# Side-chain edits at the interface between a nanobody and a chagasin domain protein

A site that combines exposed strands, a nonpolar helix and scattered charges poses a mixed chemical problem. A binder must satisfy backbone hydrogen bonds and cover hydrophobic side chains without stranding polar groups away from water. Here the site belonged to a proteinase inhibitor I42 chagasin domain-containing protein from Deinococcus, possibly represented by just one domain, and the binder was a nanobody. All structures and outcomes were computed, and binding was never measured.

Target sequence: MKRIILLLSLPFATLLSSATTPPVVEAHALAHTFGGVLLQASFLPRGRDNLTGVWYEGGHAKLMRCSPRCEVIKKVPLEGPLMIGQDSTYRVVMAGSFRSGQRLKVMLRFDDLQLVTLTVPVND

Starting nanobody: EVQLLESGGGLVQPGGSLRLSCAASGFTFSSSAMSWVRQAPGKGPEWVSGILEDPDFIYYADSVQGRFTISRDNSKNTLYLQMNSLRAEDTAVYYCARLRVIRISPSTSFYTIESRGQGTLVTVSS

Predicted starting complex, target first:
């Protein structure tokens, strides 16, 4: 494999300064579920995008697709408005012990270097 | 003026380790969100890891989770990336980045790169 200096591939300043506006995210709550909490939120992307990861202070959340059996997936496609929650196809699940009323800082990563953080209350 | 100076890159064999450092100046380092971004040959940049404004809030790209460790030493104004179990796919220029926080609402913030260094090259090759 030949080593190539990245300075030859793309204008670096343009790539680092060109972060697009992320999807609009409205987080409603973290709902209790077996073994942790799940995120109740809505996403309004500005074009095709993906939710590629979710983190919280205590760890890394799992992205799931449930149809009807749930499987862990690497990304949630955002091709239009999407709502996630207890009965949705796509889910974001955080393992652990959480107290009702606790406010949790959650970080969402999307395509193209887009990062969003949310502060979300845990429901009862 | 803001300065970010990366160091610690080099040539290493697969399975090896490197520790990257980023010396920061010209801003209040301890209250700044910081990140490592890498760009492999012929590819776009990707987030590697970051420490947001809350020092307890750290993230890693899936491709490096469990192998890389980000840390900061506020007394030395230095950001670190410990890279273990290196693979050929980790070959890239690694950039230290200071992030700007844009508050969208009381509960929602958006992060963008405010400044970055010139990078340090990591080559993983037999």
């Amino acid at each position: 494999m030949k080593r190539i200096i990245l300075l030859l591939s793309l204008p670096f300043a343009t790539l680092l300064s060109s972060a697009t506006t992320p999807p609009v995210v409205e987080a409603h709550a973290l709902a209790h579920t077996f073994g942790g909490v799940l995120l109740q939120a809505s996403f309004l992307p500005r074009g095709r995008d993906n939710l590629t990861g979710v983190w919280y202070e205590g760890g890394h959340a799992k992205l799931m697709r449930c149809s009807p059996r749930c499987e862990v997936i690497k990304k949630v496609p955002l091709e239009g408005p999407l709502m996630i929650g207890q009965d949705s196809t796509y889910r974001v699940v955080m393992a652990g012990s959480f107290r009702s009323g606790q406010r949790l800082k959650v970080m969402l990563r999307f395509d193209d270097l887009q990062l969003v953080t949310l502060t979300v209350p845990v429901n009862d | 003026e803001v300065q970010l100076l990366e160091s610690g890159g080099g040539l290493v064999q697969p399975g090896g380790s490197l520790r990257l450092s980023c010396a920061a100046s010209g801003f209040t380092f301890s209250s700044s969100a910081m990140s490592w971004v890498r760009q492999a040959p012929g590819k776009g940049p990707e987030w590697v890891s970051g420490i947001l404004e809350d020092p307890d809030f750290i993230y890693y790209a899936d491709s490096v989770q469990g192998r890389f460790t980000i840390s900061r030493d506020n007394s030395k104004n230095t950001l670190y990336l410990q890279m273990n179990s290196l693979r050929a796919e980790d070959t890239a220029v690694y950039y230290c980045a200071r992030l700007r926080v844009i508050r969208i609402s009381p509960s929602t913030s958006f992060y963008t790169i405010e400044s970055r260094g010139q990078g340090t090259l990591v080559t993983v090759s037999s």

Residues were numbered sequentially along each chain, without an antibody scheme. In the starting model, Ser107, Ser109 and Tyr111 of the binder's CDR3 loop paired backbone to backbone with target Thr119, Thr117 and Leu115. From CDR2, Phe57 and Tyr59 lay against target Trp55 and Met107, while framework residues met the target's helix at Phe12, Leu15 and Leu16. Each trial was compared with the baseline, the best design up to that point.

## Leucine 52 to valine

Changing leucine 52 to valine was predicted to be tolerated, and the baseline stood. This CDR2 leucine had only grazed target Met107 and Thr117. Valine settled against Met107 and binder Glu53 reached target Lys105, but the closer fit brought no clear benefit.

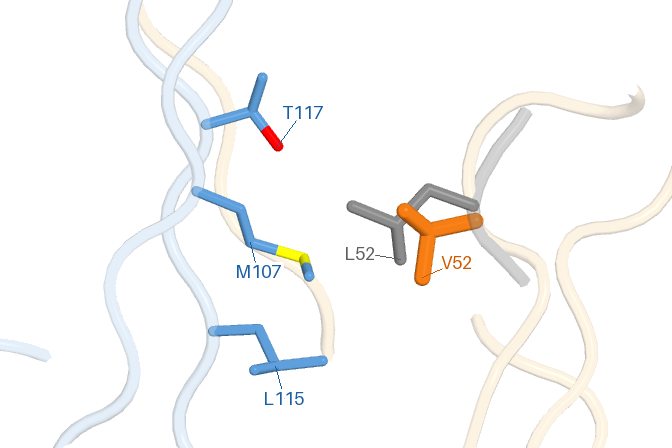
Leucine 52 to valine, with the old side chain in gray, the new in orange, and target Met107, Leu115 and Thr117 in blue. Here and below, any dashes link polar atoms that lie close in one sampled model; some don't hold up in repeat predictions, and the text doesn't count them.

## Phenylalanine 110 to serine

The edit of phenylalanine 110 to serine was predicted to boost binding and entered the baseline. The ring had rested on target Pro22, whereas serine only brushed Pro22, Leu115 and Val116. Reduced contact did not explain the gain, although a small residue may have fitted more easily within the paired stretch of CDR3.

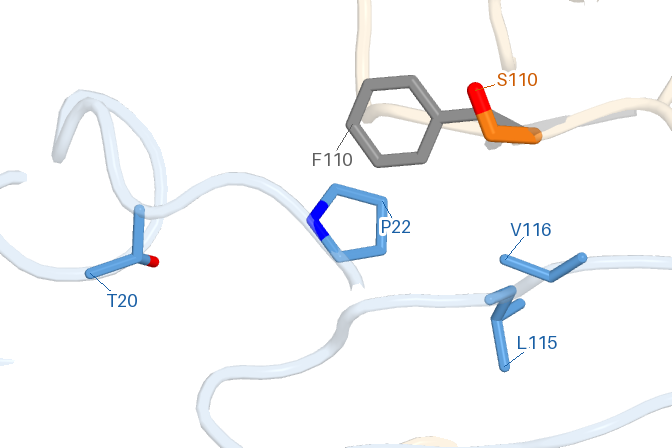
Phenylalanine 110 to serine, beside target Thr20, Pro22, Leu115 and Val116.

## Phenylalanine 57 to leucine

Predicted binding hardly moved on changing phenylalanine 57 to leucine, and the edit was set aside. Leucine kept the ring's contacts with target Glu57, Lys105 and Met107 but lost Tyr56. Binder Trp47 and Asp62 also ceased packing against target Leu115 and His60, respectively. An aromatic ring therefore seemed dispensable here.

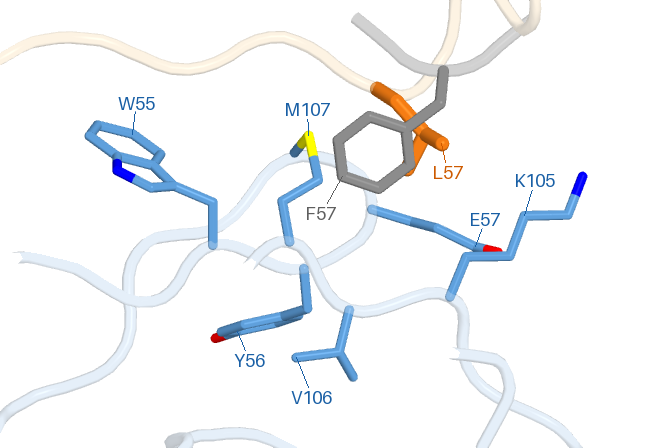
Phenylalanine 57 to leucine, near target Tyr56, Glu57, Lys105 and Met107.

## Serine 107 to threonine and serine 109 to phenylalanine

Together, serine 107 to threonine and serine 109 to phenylalanine were predicted to be neutral, so neither was kept. Their backbone hydrogen bonds to target Thr119 and Thr117 persisted, as might be expected of bonds that do not involve the side chain. Threonine added packing against Thr119, and binder Glu53 formed a salt bridge with target Lys105, without net advantage.

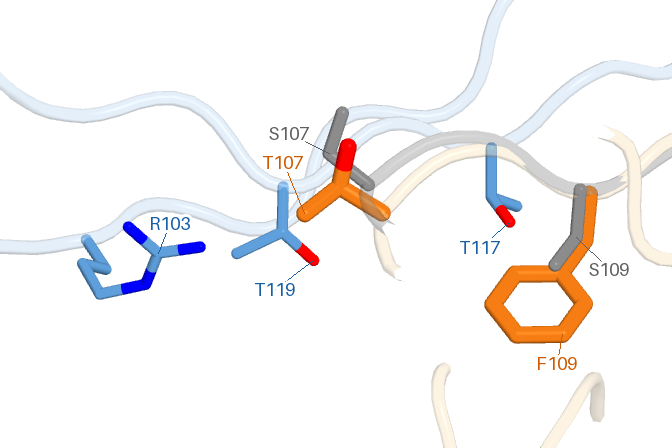
Serine 107 to threonine and serine 109 to phenylalanine, with target Arg103, Thr117 and Thr119.

## Serine 109 to arginine

Serine 109 to arginine was predicted to be tolerated, leaving the baseline unchanged. The backbone bond to target Thr117 survived a shift in the binder's placement. Binder Trp47 exchanged its contacts with target Leu115 and the Leu113 backbone for one with Met107, while binder Tyr59 traded target Leu115 for Tyr56. The gains and losses apparently balanced.

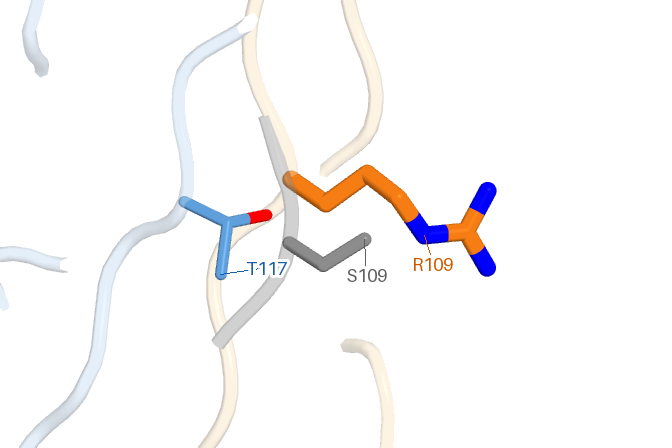
Serine 109 to arginine, shown with target Thr117.

## Phenylalanine 57 to isoleucine

Editing phenylalanine 57 to isoleucine made little predicted difference and was not carried forward. The branched side chain held target Tyr56 and Lys105 and gained Trp55, giving up Glu57 and Met107. Nearby, binder Glu53 and Pro55 gained contacts, perhaps offsetting the hydrogen bonds lost by binder Tyr60 and Asp62.

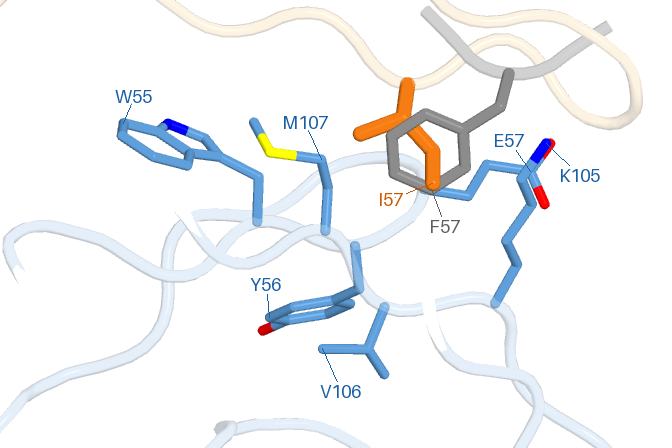
Phenylalanine 57 to isoleucine, among target Trp55, Tyr56, Glu57, Lys105 and Met107.

## Phenylalanine 57 to tyrosine and threonine 108 to asparagine

Combining phenylalanine 57 to tyrosine with threonine 108 to asparagine was predicted to be severely damaging, and both were discarded. Of the old ring's target partners, tyrosine retained only Lys105. Asparagine stayed against target Leu118 and added a hydrogen bond to the Val25 backbone, but the binder shifted and its Trp47 left target Leu115. Either edit, or the combination, could have been responsible.

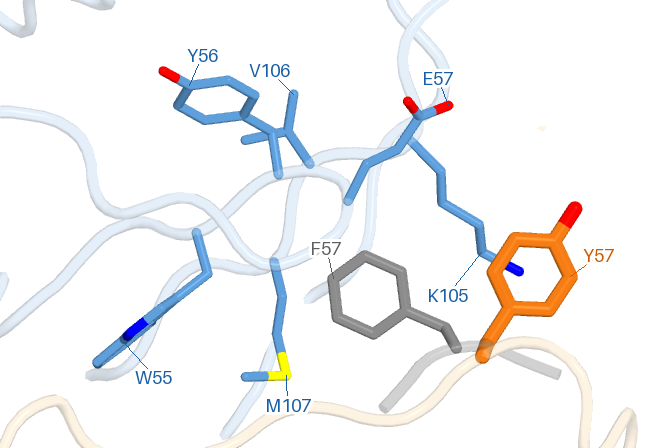
Phenylalanine 57 to tyrosine, with target Tyr56, Glu57, Lys105 and Met107.

## Tyrosine 111 to asparagine

The change of tyrosine 111 to asparagine was predicted to diminish binding and was rejected. Asparagine preserved the backbone bond and packing with target Leu115, but replaced packing against Thr117 with a hydrogen bond. Binder Tyr59 also lost touch with Leu115. A small amide probably could not replace the cover that a broad ring gave this strand.

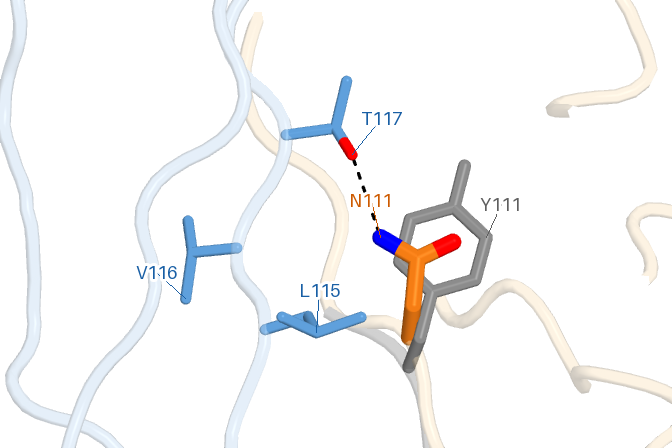
Tyrosine 111 to asparagine, alongside target Leu115, Val116 and Thr117.

## Phenylalanine 57 to tryptophan

Phenylalanine 57 to tryptophan was predicted to be tolerated but did not displace the baseline. The indole kept target Lys105 and Met107, and met Val106 and Thr117 in place of Tyr56 and Glu57. As with leucine and isoleucine, this patch appeared to accept varied hydrophobic shapes.

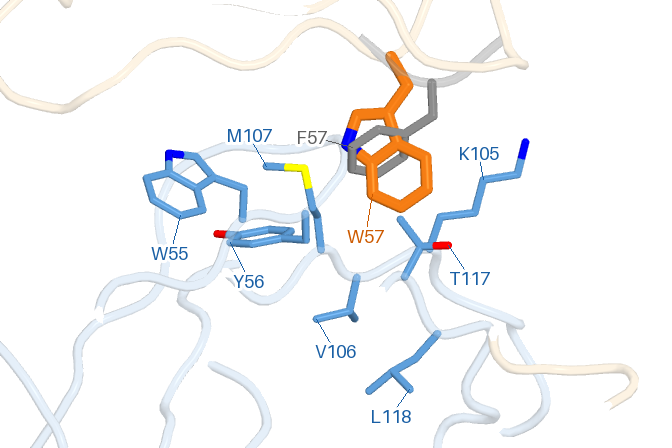
Phenylalanine 57 to tryptophan, near target Lys105, Val106, Met107 and Thr117.

## Tyrosine 59 to arginine

Changing tyrosine 59 to arginine was predicted to diminish binding sharply, so tyrosine stayed. Its ring had spanned target Trp55, Met107 and Leu115, of which arginine reached only Met107. The binder moved, and its Trp47 lost both packing and a hydrogen bond with target Leu113. A flexible, charged side chain was presumably a poor match for this nonpolar surface.

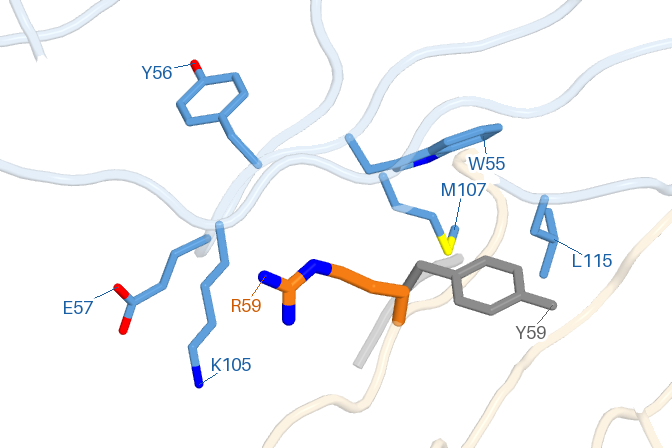
Tyrosine 59 to arginine, with target Trp55, Met107 and Leu115.

## Leucine 99 to tyrosine

Leucine 99 to tyrosine was predicted to be highly advantageous and joined Ser110 in the baseline. Leucine had made no lasting contact with the target. Tyrosine lay against target Leu115 and hydrogen-bonded to the backbone of target Leu113, suggesting that its length and polar tip put an idle position to use.

The binder also resettled. Its Trp47 released target Leu113 and moved onto Trp55 and Met107, and its Thr112 met target Gln114, so part of the gain may have come from this wider rearrangement.

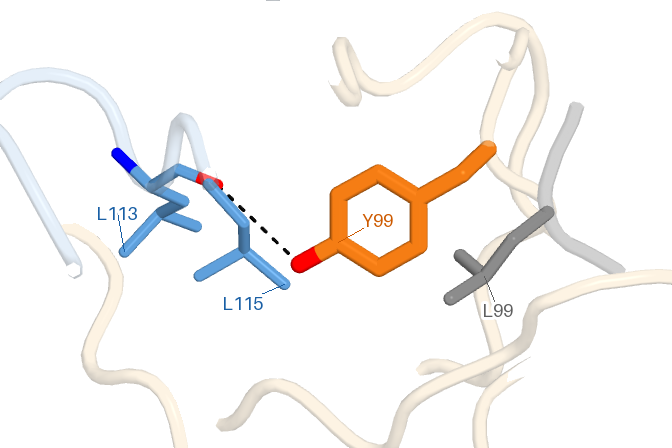
Leucine 99 to tyrosine, beside target Leu113 and Leu115.

## Phenylalanine 57 to leucine and isoleucine 113 to leucine

Pairing phenylalanine 57 to leucine with isoleucine 113 to leucine was predicted to boost binding, and both were carried forward. Binder residue 57 touched target Lys105 before and after. Binder residue 113 kept target Phe12 and Leu113 while switching from Leu16 to Leu15 on the helix. The earlier neutrality of Leu57 pointed toward a better fit at the helix, but that test had used a different baseline and could not settle the credit.

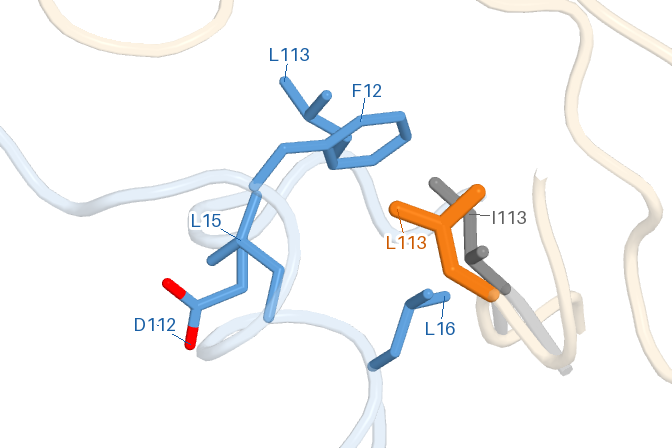
Binder isoleucine 113 to leucine, with target Phe12, Leu15, Leu16 and Leu113.

## Threonine 112 to histidine

No appreciable change was predicted for threonine 112 to histidine, and threonine was retained. Histidine leaned on target Pro22 where threonine had touched Gln114, apparently an even exchange.

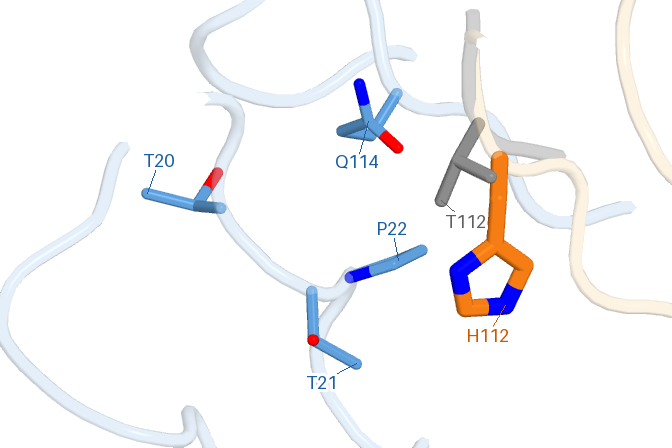
Threonine 112 to histidine, near target Thr20, Thr21, Pro22 and Gln114.

## Leucine 52 to glutamate

The edit of leucine 52 to glutamate was predicted to be strongly damaging and was dropped. Glutamate replaced faint contacts with target Met107, Leu115 and Thr117 by a salt bridge to Lys105. However, binder Asp54 lost its own bridge to that lysine, and binder Pro45 and Thr112 lost packing. The new charge thus seemed only to displace an existing partner, probably at the cost of shedding water beside nonpolar residues.

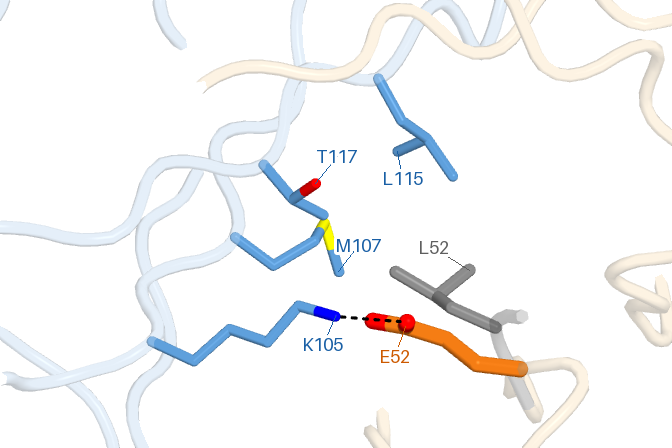
Leucine 52 to glutamate, with target Lys105, Met107, Leu115 and Thr117.

## Isoleucine 58 to tyrosine and leucine 113 to lysine

Isoleucine 58 to tyrosine and leucine 113 to lysine were jointly predicted to diminish binding, and the baseline held. Neither side chain at binder position 58 engaged the target steadily. Lysine gained a backbone hydrogen bond with target Gln114 but abandoned target Phe12, Leu15 and Leu113, while binder Pro45 and Tyr95 lost contacts with the helix. Disruption of this hydrophobic cluster was the likelier cause, though the edits were not separated.

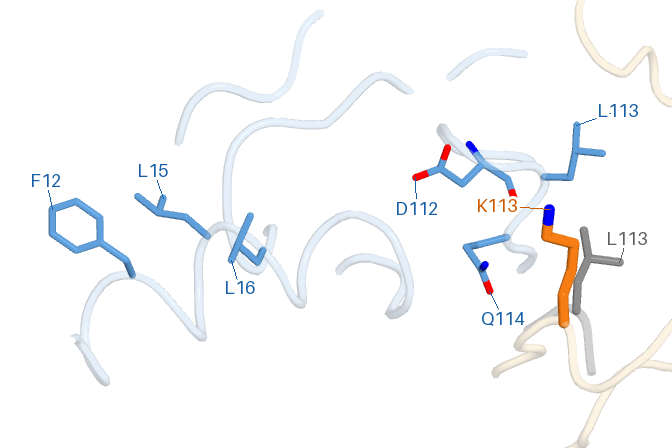
Binder leucine 113 to lysine, among target Phe12, Leu15, Leu113 and Gln114.

## Tyrosine 99 to phenylalanine

Changing tyrosine 99 to phenylalanine was predicted to diminish binding greatly, and tyrosine remained. The ring still met target Leu115, but without the hydroxyl the bond to the backbone of target Leu113 vanished. Binder Trp47 also left target Arg109, and the Leu113 residues of the two chains parted. Because only the hydroxyl had been removed, its hydrogen bond appeared central to the benefit of tyrosine.

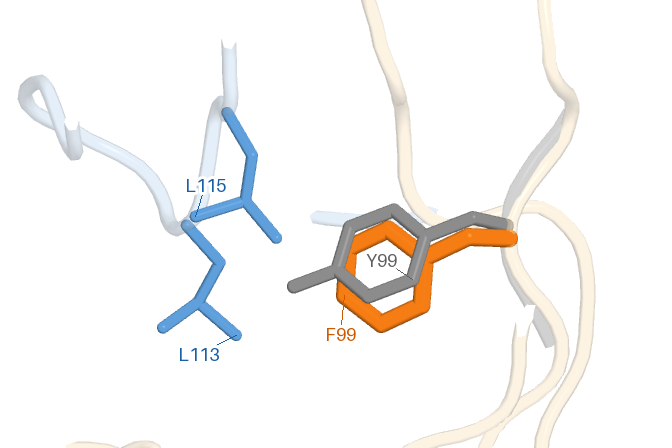
Tyrosine 99 to phenylalanine, beside target Leu113 and Leu115.

## Serine 109 to leucine and tyrosine 111 to leucine

Serine 109 to leucine with tyrosine 111 to leucine was predicted to be very damaging, and neither was adopted. Both positions kept their contacts along the target strand, so these did not explain the result. Elsewhere, the bridge from binder Asp54 to target Lys105 broke, and binder Thr112 and Leu113 lost packing. Earlier tolerance at position 109 cast suspicion on removal of the Tyr111 ring, without proving it.

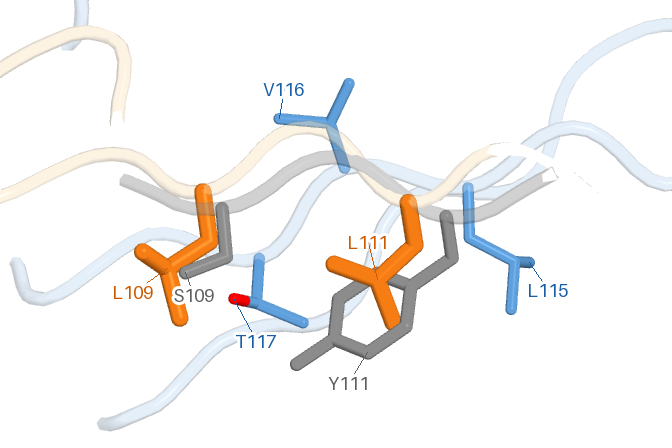
Serine 109 to leucine and tyrosine 111 to leucine, with target Leu115, Val116 and Thr117.

## Serine 107 to aspartate and leucine 113 to isoleucine

The combination of serine 107 to aspartate and leucine 113 to isoleucine was predicted to be tolerated, with no change of baseline. Aspartate kept the backbone bond to target Thr119, packed against it and formed a salt bridge with target Arg103. Isoleucine held target Leu113 but traded Phe12 and Leu15 for Leu16. The edits may each have been neutral, or their effects may have cancelled.

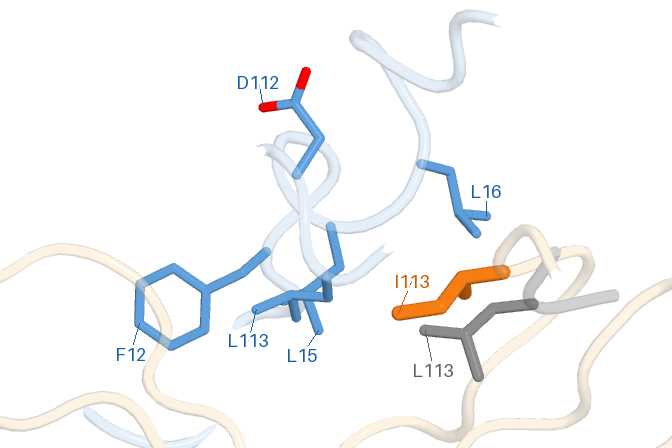
Binder leucine 113 to isoleucine, with target Phe12, Leu15, Leu16 and Leu113.

## The resulting design and the target's preferences

The best design carried phenylalanine 57 to leucine, leucine 99 to tyrosine, phenylalanine 110 to serine and isoleucine 113 to leucine. It was predicted to be far better than the starting nanobody, and its interface was modelled with confidence.

Final nanobody: EVQLLESGGGLVQPGGSLRLSCAASGFTFSSSAMSWVRQAPGKGPEWVSGILEDPDLIYYADSVQGRFTISRDNSKNTLYLQMNSLRAEDTAVYYCARYRVIRISPSTSSYTLESRGQGTLVTVSS

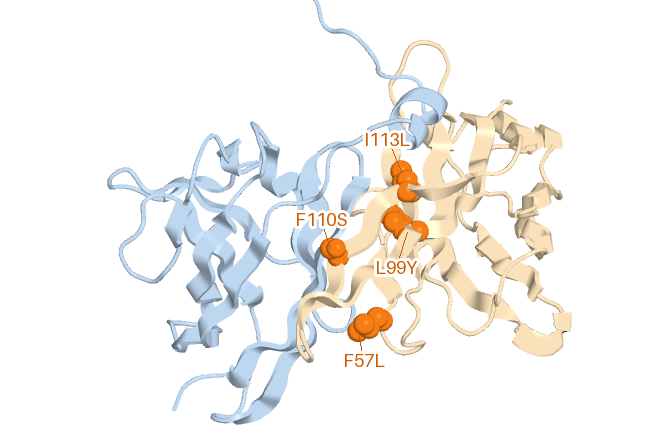
The whole final complex, with the target in pale blue, the binder in pale orange and side chains that differ from the start as orange spheres.

The predictions favored a binder that paired with the target strand from Leu115 to Thr119 and covered the nonpolar surface beside it. Binder positions 107 and 109 bonded through the backbone and accepted several side chains, while serine surpassed phenylalanine at 110. The clearest preference was for tyrosine at 99, offering a ring to target Leu115 and a hydroxyl to the backbone of target Leu113. Tyrosine was also favored at binder position 59, over target Trp55 and Met107, and at 111, over target Leu115 and Thr117.

Around this core, the predictions favored an aliphatic residue at binder position 113, facing the target helix alongside framework Pro45 and Tyr95, and allowed various hydrophobic residues at 57. They argued against removing the Tyr99 hydroxyl, shrinking Tyr111, or introducing charge at binder positions 52, 59 and probably 113. A new salt bridge or hydrogen bond generally brought no predicted advantage when it came at the expense of hydrophobic packing.